Side-chain swaps in a minibinder against RsfS

The target was ribosomal silencing factor RsfS from Spirochaetota.

Target sequence: MAEKKLTKIEKQEIIKDACELAKLLDSKKGIDLVLLDVEKLTPIADVFLIVSSESFTHSKALEDYSMNLLEEKGYKRMNKANIFPENPWILLDYGPIIIHIFMKEARDYYELHKLWYDAEKIEF

Starting minibinder: MEVEQSKQEFAEQLGMGHLSDEELERFLQKLPDDVLAQQAVVFARAVVFPDGEEHPTSAVVVEHNEEGIVVRIYDEDGERIATLRLR

Here is the predicted structure of the unmutated complex.
């Protein structure tokens, strides 16, 4: 897959939207929120948002908040919504922004600190 | 025609190319079937539809057989579009 270089304005808008989402999910009690600039690590996205939840019900709520905000902003979900009732790792693929929602217990189990170690963190 | 991919190619597409073979194997062995199926959909987008075209998957099937774990991905028309072979 050929890497497409985003214009500075396009990337700034993507980061702005991701930061707004991160602030929303923080206000909804998302745990250990991290925004990562992954443009140099993977061709599939520009930003990963990583958040942990307290329960499967909380994970579903965070998923719903994310869908509502991003779709209102014009992003289109590229993967089907989660149909598994107890998914410890929900993924929302909105193209340039991918959201990873983990049950808090899964964070250590999957060793998240190693998965995208080299990504630059984005302050929000 | 379906795409066949290895665990290393899967890792590279998801930004995990820095993991050693042992680290990657350990990580993949921890994934429940439904988590693996969900990640495979993102992989299918990167490999099958590299131009970023919308191709909603209809189903993802995880099989445990003599080859190990095999994930098969199907489109809306029921055609198999990718196979991931995970040991």
């Amino acid at each position: 897959m050929a890497e497409k270089k985003l214009t500075k304005i396009e990337k700034q808008e993507i980061i702005k939207d991701a930061c707004e989402l991160a602030k929303l999910l923080d206000s909804k009690k998302g745990i250990d929120l991290v925004l990562l600039d992954v443009e140099k690590l993977t061709p599939i996205a520009d930003v990963f948002l990583i958040v942990s939840s307290e329960s499967f019900t909380h994970s579903k709520a965070l998923e719903d908040y994310s869908m509502n905000l991003l779709e209102e902003k014009g992003y289109k979900r590229m993967n089907k919504a989660n149909i598994f009732p107890e998914n410890p790792w929900i993924l929302l693929d909105y193209g340039p922004i991918i959201i990873h929602i983990f049950m808090k217990e899964a964070r250590d189990y999957y060793e998240l600190h190693k998965l995208w170690y080299d990504a630059e963190k984005i302050e929000f | 025609m379906e795409v066949e991919q290895s665990k290393q190619e899967f890792a590279e597409q998801l930004g995990m190319g820095h993991l050693s073979d042992e680290e990657l194997e350990r990580f993949l062995q921890k994934l429940p079937d439904d988590v693996l199926a969900q990640q495979a959909v993102v992989f299918a987008r990167a490999v099958v539809f590299p131009d970023g075209e919308e191709h909603p998957t209809s189903a993802v099937v995880v099989e445990h057989n003599e080859e190990g774990i095999v994930v098969r991905i199907y489109d809306e028309d029921g055609e198999r579009i990718a196979t991931l072979r995970l040991r």

All structures and effects described here came from computation, and none was measured at the bench.

1. Val42Tyr was predicted to diminish binding. In the starting design, Val42 on the binder's third helix rested against Leu91 and Asp93 on the target's strands. The tyrosine variant could not be placed reliably, so its contacts were unknown, but a long, rigid ring may have been too much for a spot occupied by a compact side chain. The starting design remained the current lead.

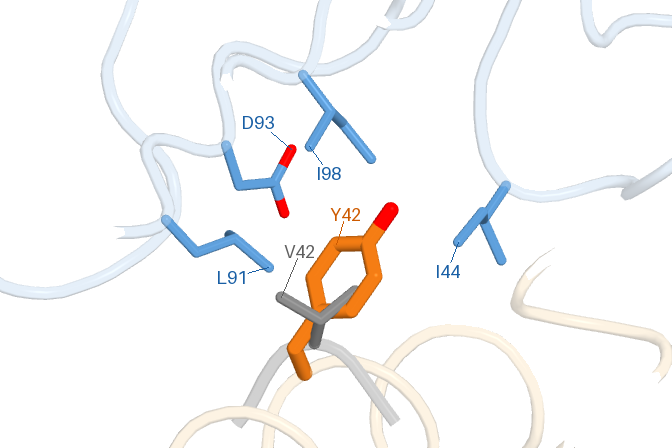
Val42Tyr near target Ile44, Leu91, Asp93 and Ile98, with the old side chain in gray, the new one in orange and target residues in blue. Dashes in these pictures mark polar contacts in a single prediction; the text goes by what most predictions agree on, which may be fewer bonds.

2. With Gln13Glu/His18Phe/Arg45Ser, computed binding went down sharply. Binder Gln13 had made a backbone hydrogen bond with target Thr42 and touched Pro43, while binder His18 had hydrogen-bonded to the backbone of target Lys114 and leaned on Leu115. Binder Arg45 had paired with target Asp93, hydrogen-bonded to the Ile44 backbone and lain against Met78. Serine has neither the reach nor the charge for that job, making it a natural suspect, but the swaps came together and yielded no trustworthy pose. They were dropped.

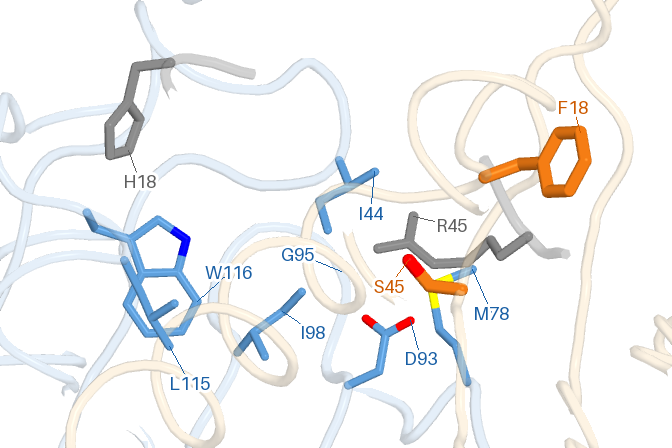
Arg45Ser and His18Phe, overlaid on the lead's pose, near target Ile44, Met78, Asp93, Leu115 and Trp116.

3. Met16Lys was expected to hurt binding badly and was discarded. Met16, in the loop after the binder's first helix, had nestled against target Leu115 and Trp116. Lysine is similarly long and flexible, but it ends in a charge that is costly to bury. The variant's placement was uncertain, though the likely lesson was that this greasy patch needed an uncharged partner.

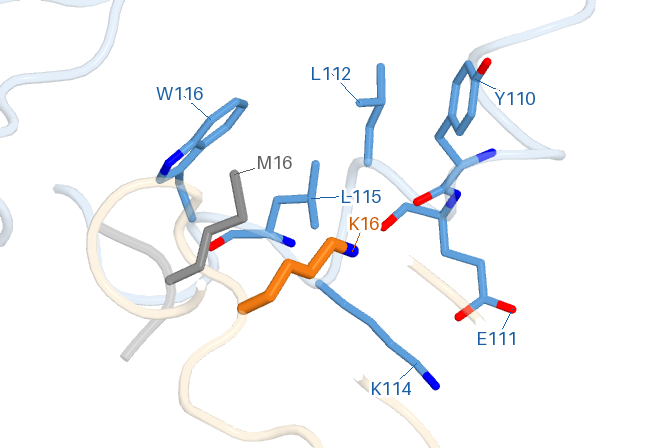
Met16Lys, overlaid on the lead's pose, near target Lys114, Leu115 and Trp116.

4. Predicted binding was reduced by Leu31Lys, so the leucine stayed. It sat between the binder's second and third helices, against target Trp89 and Tyr110. Lysine can sometimes stack favorably on aromatic rings, but no dependable complex emerged here. Leucine's branched hydrocarbon presumably covered those rings better.

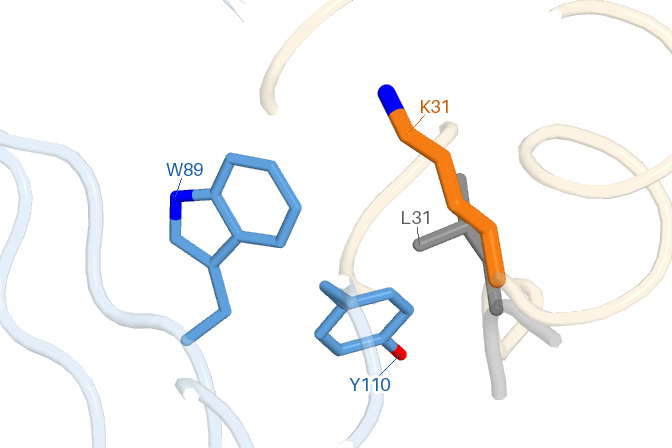
Leu31Lys beside target Trp89 and Tyr110.

5. Gln38Ile/Val42Arg was predicted to impair binding and was not kept. Binder Gln38 had hydrogen-bonded to target Asn87, which an isoleucine side chain cannot do. An arginine at binder position 42 could in principle pair with target Asp93, but it would also bring bulk and charge next to Leu91. Without a credible pose, neither explanation could be singled out.

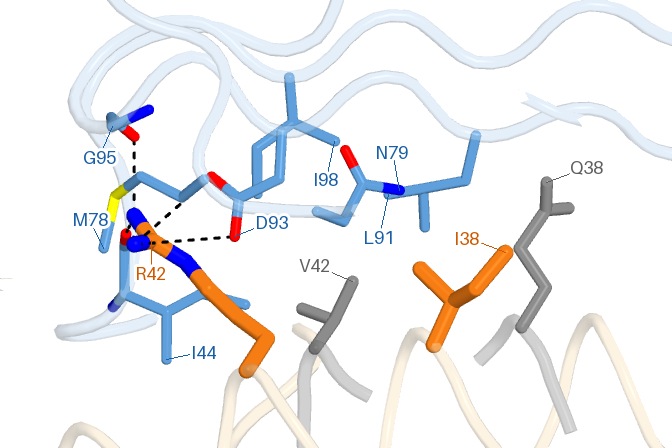
Val42Arg and Gln38Ile near target Met78, Asn79, Leu91, Asp93 and Ile98.

6. Gln38Arg lowered computed binding, and the current lead stood. Arginine can still donate hydrogen bonds, but it is longer than glutamine, charged and unable to act as an acceptor. The model did not settle on a position for this variant. Together with the previous trial, the result suggested that a neutral amide suited the target loop around Asn87 better than either a greasy or a cationic group.

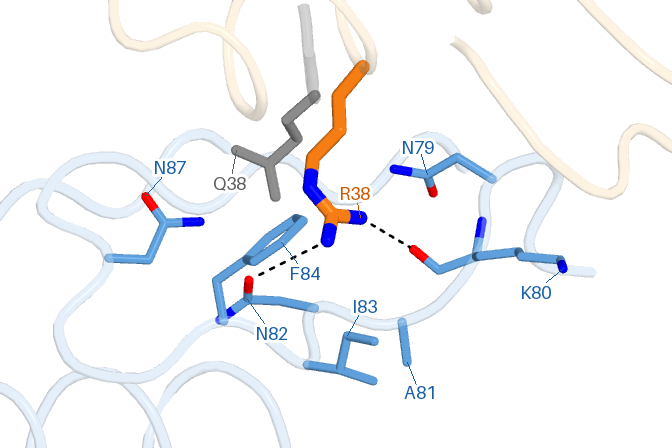
Gln38Arg beside the target loop containing Asn79, Lys80, Asn82 and Asn87.

7. For His18Gly/Lys30Ala/Asp34Ala, predicted binding was greatly reduced. The binder lost the histidine that had met target Lys114 and Leu115, along with an aspartate that only grazed target Phe84. It also lost Lys30, which had lain along target Tyr109 and Tyr110, hydrogen-bonded to the Tyr109 backbone and formed a salt bridge with Glu111. Trimming so much probably left too little to hold the complex, whose geometry became uncertain. The set was rejected, with no way to apportion the damage.

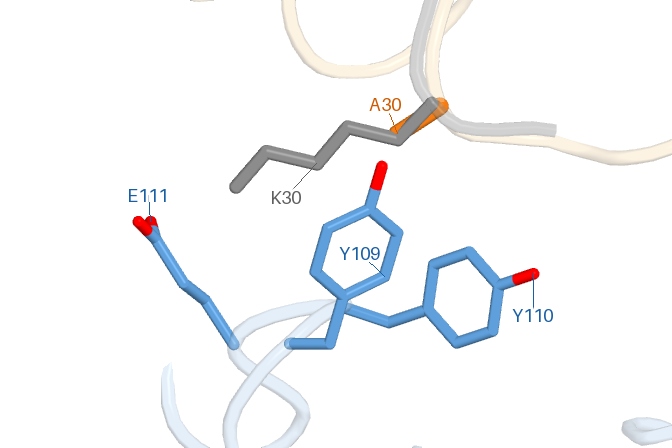
Lys30Ala, overlaid on the lead's pose, near target Tyr109, Tyr110 and Glu111.

8. Gln13Asn/His18Arg/Val42Ile was predicted to boost binding and became the current lead. Binder Ile42 touched target Ile44, Asp93 and Ile98, where valine had touched Leu91 and Asp93. Binder Asn13 hydrogen-bonded to target Thr42 and leaned on Ile44 instead of Pro43, while Arg18 found no lasting partner.

The binder also shifted on the target. Its Leu14 reached target Trp89, its Gln38 hydrogen-bonded to Asn79, and its Ala46 met Ile44. In exchange, binder Phe27 left target Leu115 and binder Lys30 lost its salt bridge to Glu111, although a like-charge approach between binder Arg26 and target Lys114 also disappeared. A modest enlargement at position 42 plausibly filled space that tyrosine and arginine fitted poorly, but the gain belonged to the whole set.

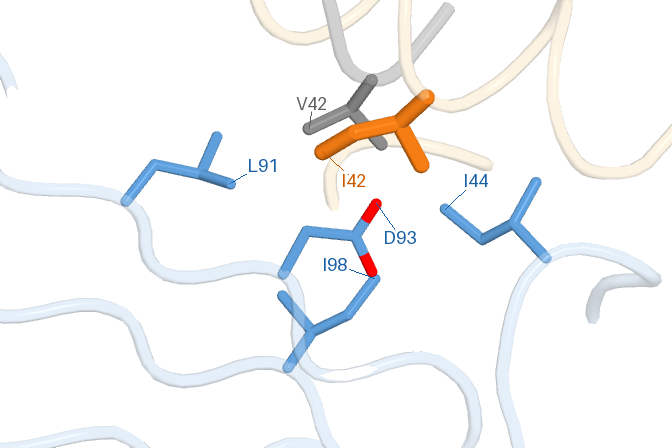
Val42Ile among target Ile44, Leu91, Asp93 and Ile98.

9. Computed binding fell steeply with Phe27Ile/Asp51Arg/Ser58Asn, which was set aside. Phe27, on the binder's second helix, had rested on target Trp89. Binder Asp51 had no persistent contact, and binder Ser58 only brushed target Lys80. Losing the aromatic ring was the most obvious liability, but the charge reversal or the strand substitution could also have contributed, and no reliable pose was available to decide.

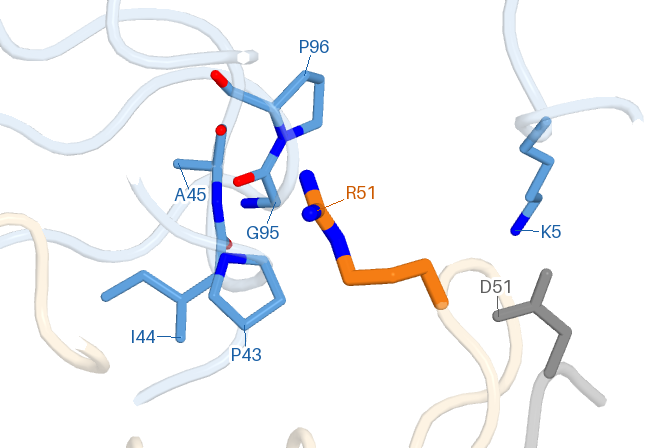
Asp51Arg, overlaid on the lead's pose, near target Lys5, Pro43, Ile44 and Pro96.

10. Gln5Ile was expected to help binding a great deal and was carried forward. Neither residue at this position, on the binder's first strand, made steady contact with the target. Elsewhere, binder Arg18 came to rest on target Asp118, and binder Leu14 moved from target Trp89 to Ile44. Binder Asn13's hydrogen bond with target Thr42 became a backbone one, and binder Val47 let go of target Pro43. Isoleucine favors strands and may have steadied the binder's fold, but the contacts did not explain so large a gain.

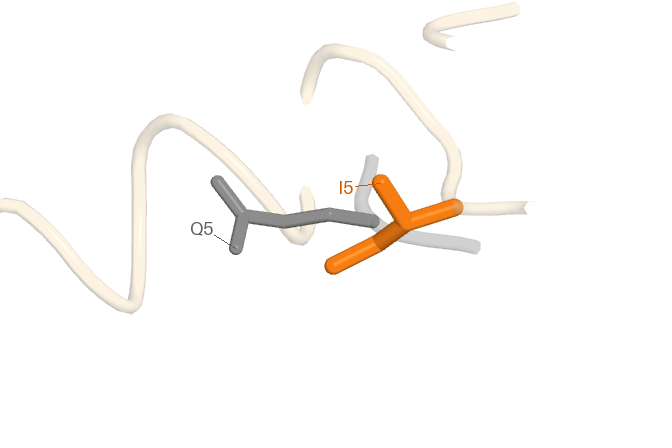
Gln5Ile, with no target residue close enough to draw.

11. Met16Ile/Arg18Val/Arg45Ser was predicted to impair binding severely and went no further. By then, binder Arg18 lay against target Tyr117 and Asp118 and formed a salt bridge with the latter, while binder Arg45 still held target Asp93, Met78 and the Ile44 backbone. The swaps removed both charges and put a shorter, branched side chain in place of the methionine facing target Leu115 and Trp116. No convincing complex resulted. Arg45Ser had now appeared in two heavy losses, though never alone.

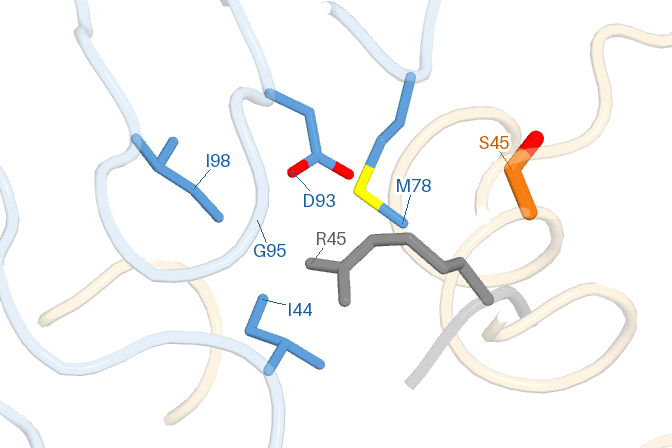
Arg45Ser near target Ile44, Met78 and Asp93.

12. With Val60Glu, computed binding went up, and the variant took over as the current lead. Position 60, on the binder's second strand, had no stable target contact before or after. Nearby, however, binder Thr57 gained a backbone-to-backbone hydrogen bond with target Lys80. The swap may have nudged the strand into a better position, an indirect effect at most.

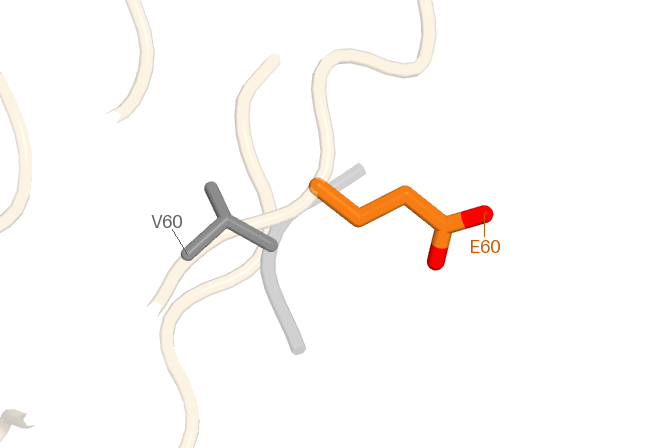
Val60Glu, with no target residue near enough to show.

13. Predicted binding was improved by Gln39Leu/His55Gln, and both swaps were kept. Binder Leu39 sat against target Leu91, as the glutamine had, but offered a wholly nonpolar surface to that hydrophobic neighbor. Binder position 55 had no steady partner with either residue, and binder Pro32 gained contact with target Pro88. Better matching at position 39 was the simplest reading, although it was not tested separately.

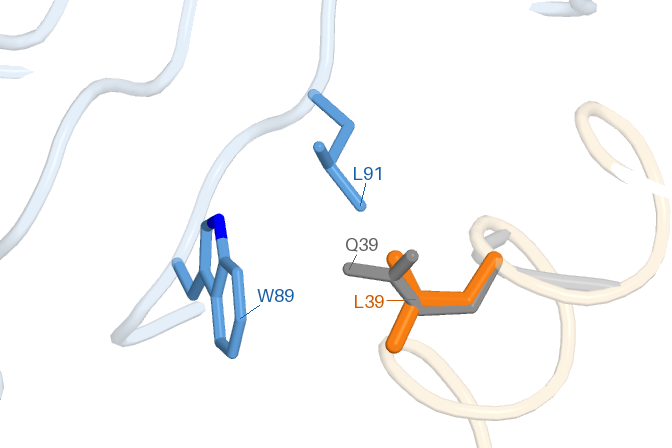
Gln39Leu beside target Trp89 and Leu91.

14. Phe27Tyr was predicted to diminish binding, so phenylalanine was retained. In the current lead, binder Phe27 touched target Trp89, Tyr110 and Leu115. Tyrosine kept Tyr110 and Leu115 but lost Trp89, and binder Pro32 parted from target Pro88. The added hydroxyl probably needed room or a polar partner that this hydrophobic cluster did not readily offer.

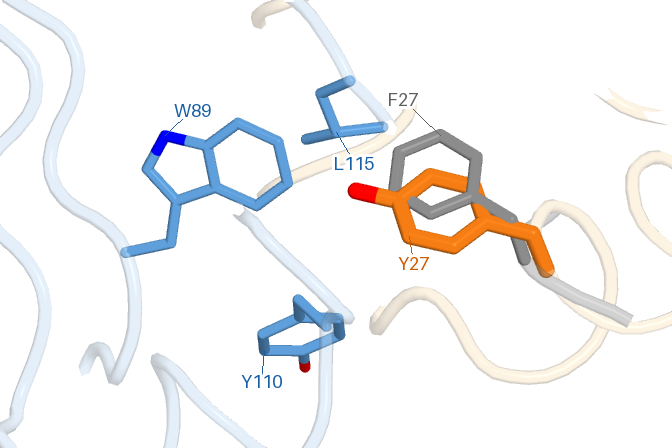
Phe27Tyr among target Trp89, Tyr110 and Leu115.

15. Ala46Trp brought computed binding down and was not adopted. The alanine, on the binder's third helix, had touched only target Ile44. Tryptophan also reached target Lys4, Met78, Asp93 and Gly95, and hydrogen-bonded to Asp93. Its neighbors paid for this: binder Arg45 lost its hydrogen bond to the target Ile44 backbone and its packing against Asp93, while binder Gln38 lost a hydrogen bond to the target Lys80 backbone. The big ring apparently displaced interactions worth more than those it added.

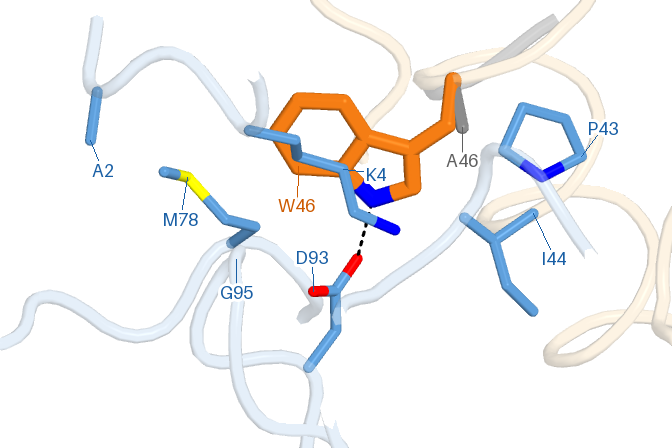
Ala46Trp near target Lys4, Ile44, Met78, Asp93 and Gly95.

16. Predicted binding was essentially unchanged by Asp34Tyr, and the current lead kept its aspartate. Both residues lay against target Asn82 and Phe84 from the binder's third helix. Tyrosine additionally touched target Asn87, while binder Pro32 lost target Pro88. The position seemed to tolerate a large ring without profiting from it.

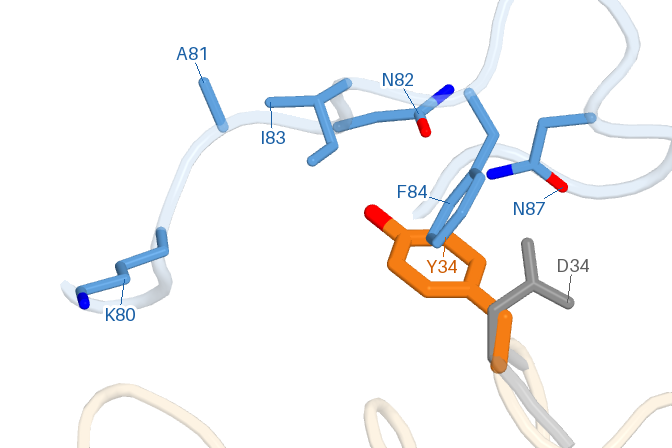
Asp34Tyr beside target Asn82, Phe84 and Asn87.

The best design was the one from trial 13, carrying Gln5Ile/Gln13Asn/His18Arg/Gln39Leu/Val42Ile/His55Gln/Val60Glu. Its predicted binding was far better than that of the starting design, and its interface was modelled with confidence.

Final sequence: MEVEISKQEFAENLGMGRLSDEELERFLQKLPDDVLAQLAVIFARAVVFPDGEEQPTSAEVVEHNEEGIVVRIYDEDGERIATLRLR

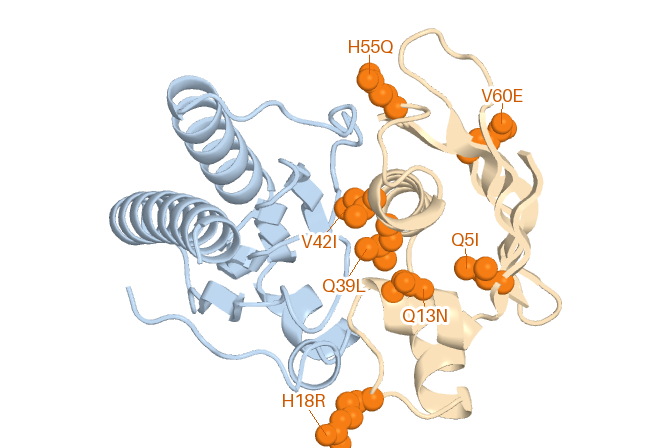
The whole final complex, with the target in pale blue, the binder in pale orange and side chains that differ from the start as orange spheres.

Overall, the predictions favored well-fitted nonpolar side chains over the target's hydrophobic surfaces. Binder Met16 covered target Leu115 and Trp116, binder Phe27 and Leu31 covered Trp89 and Tyr110, and binder Leu39 and Ile42 covered Leu91, with Ile42 extending to Ile44 and Ile98. A small residue at binder position 46 suited the space beside target Ile44.

Around that core, the favored design had arginines at binder positions 18 and 45 for target Asp118 and Asp93, and Lys30 along target Tyr109 and Tyr110. It also had a neutral amide at position 38 for target Asn79 and the Lys80 backbone. Support for the charged residues came only from combined swaps. Away from the interface, Ile5 and Glu60 on the binder's strands improved predicted binding, presumably indirectly.

The predictions argued against lysine at binder positions 16 and 31, a hydroxyl on the ring at 27, arginine at 38, and bulky aromatics at 42 and 46, where even added contacts, in the case of Trp46, did not make a better design.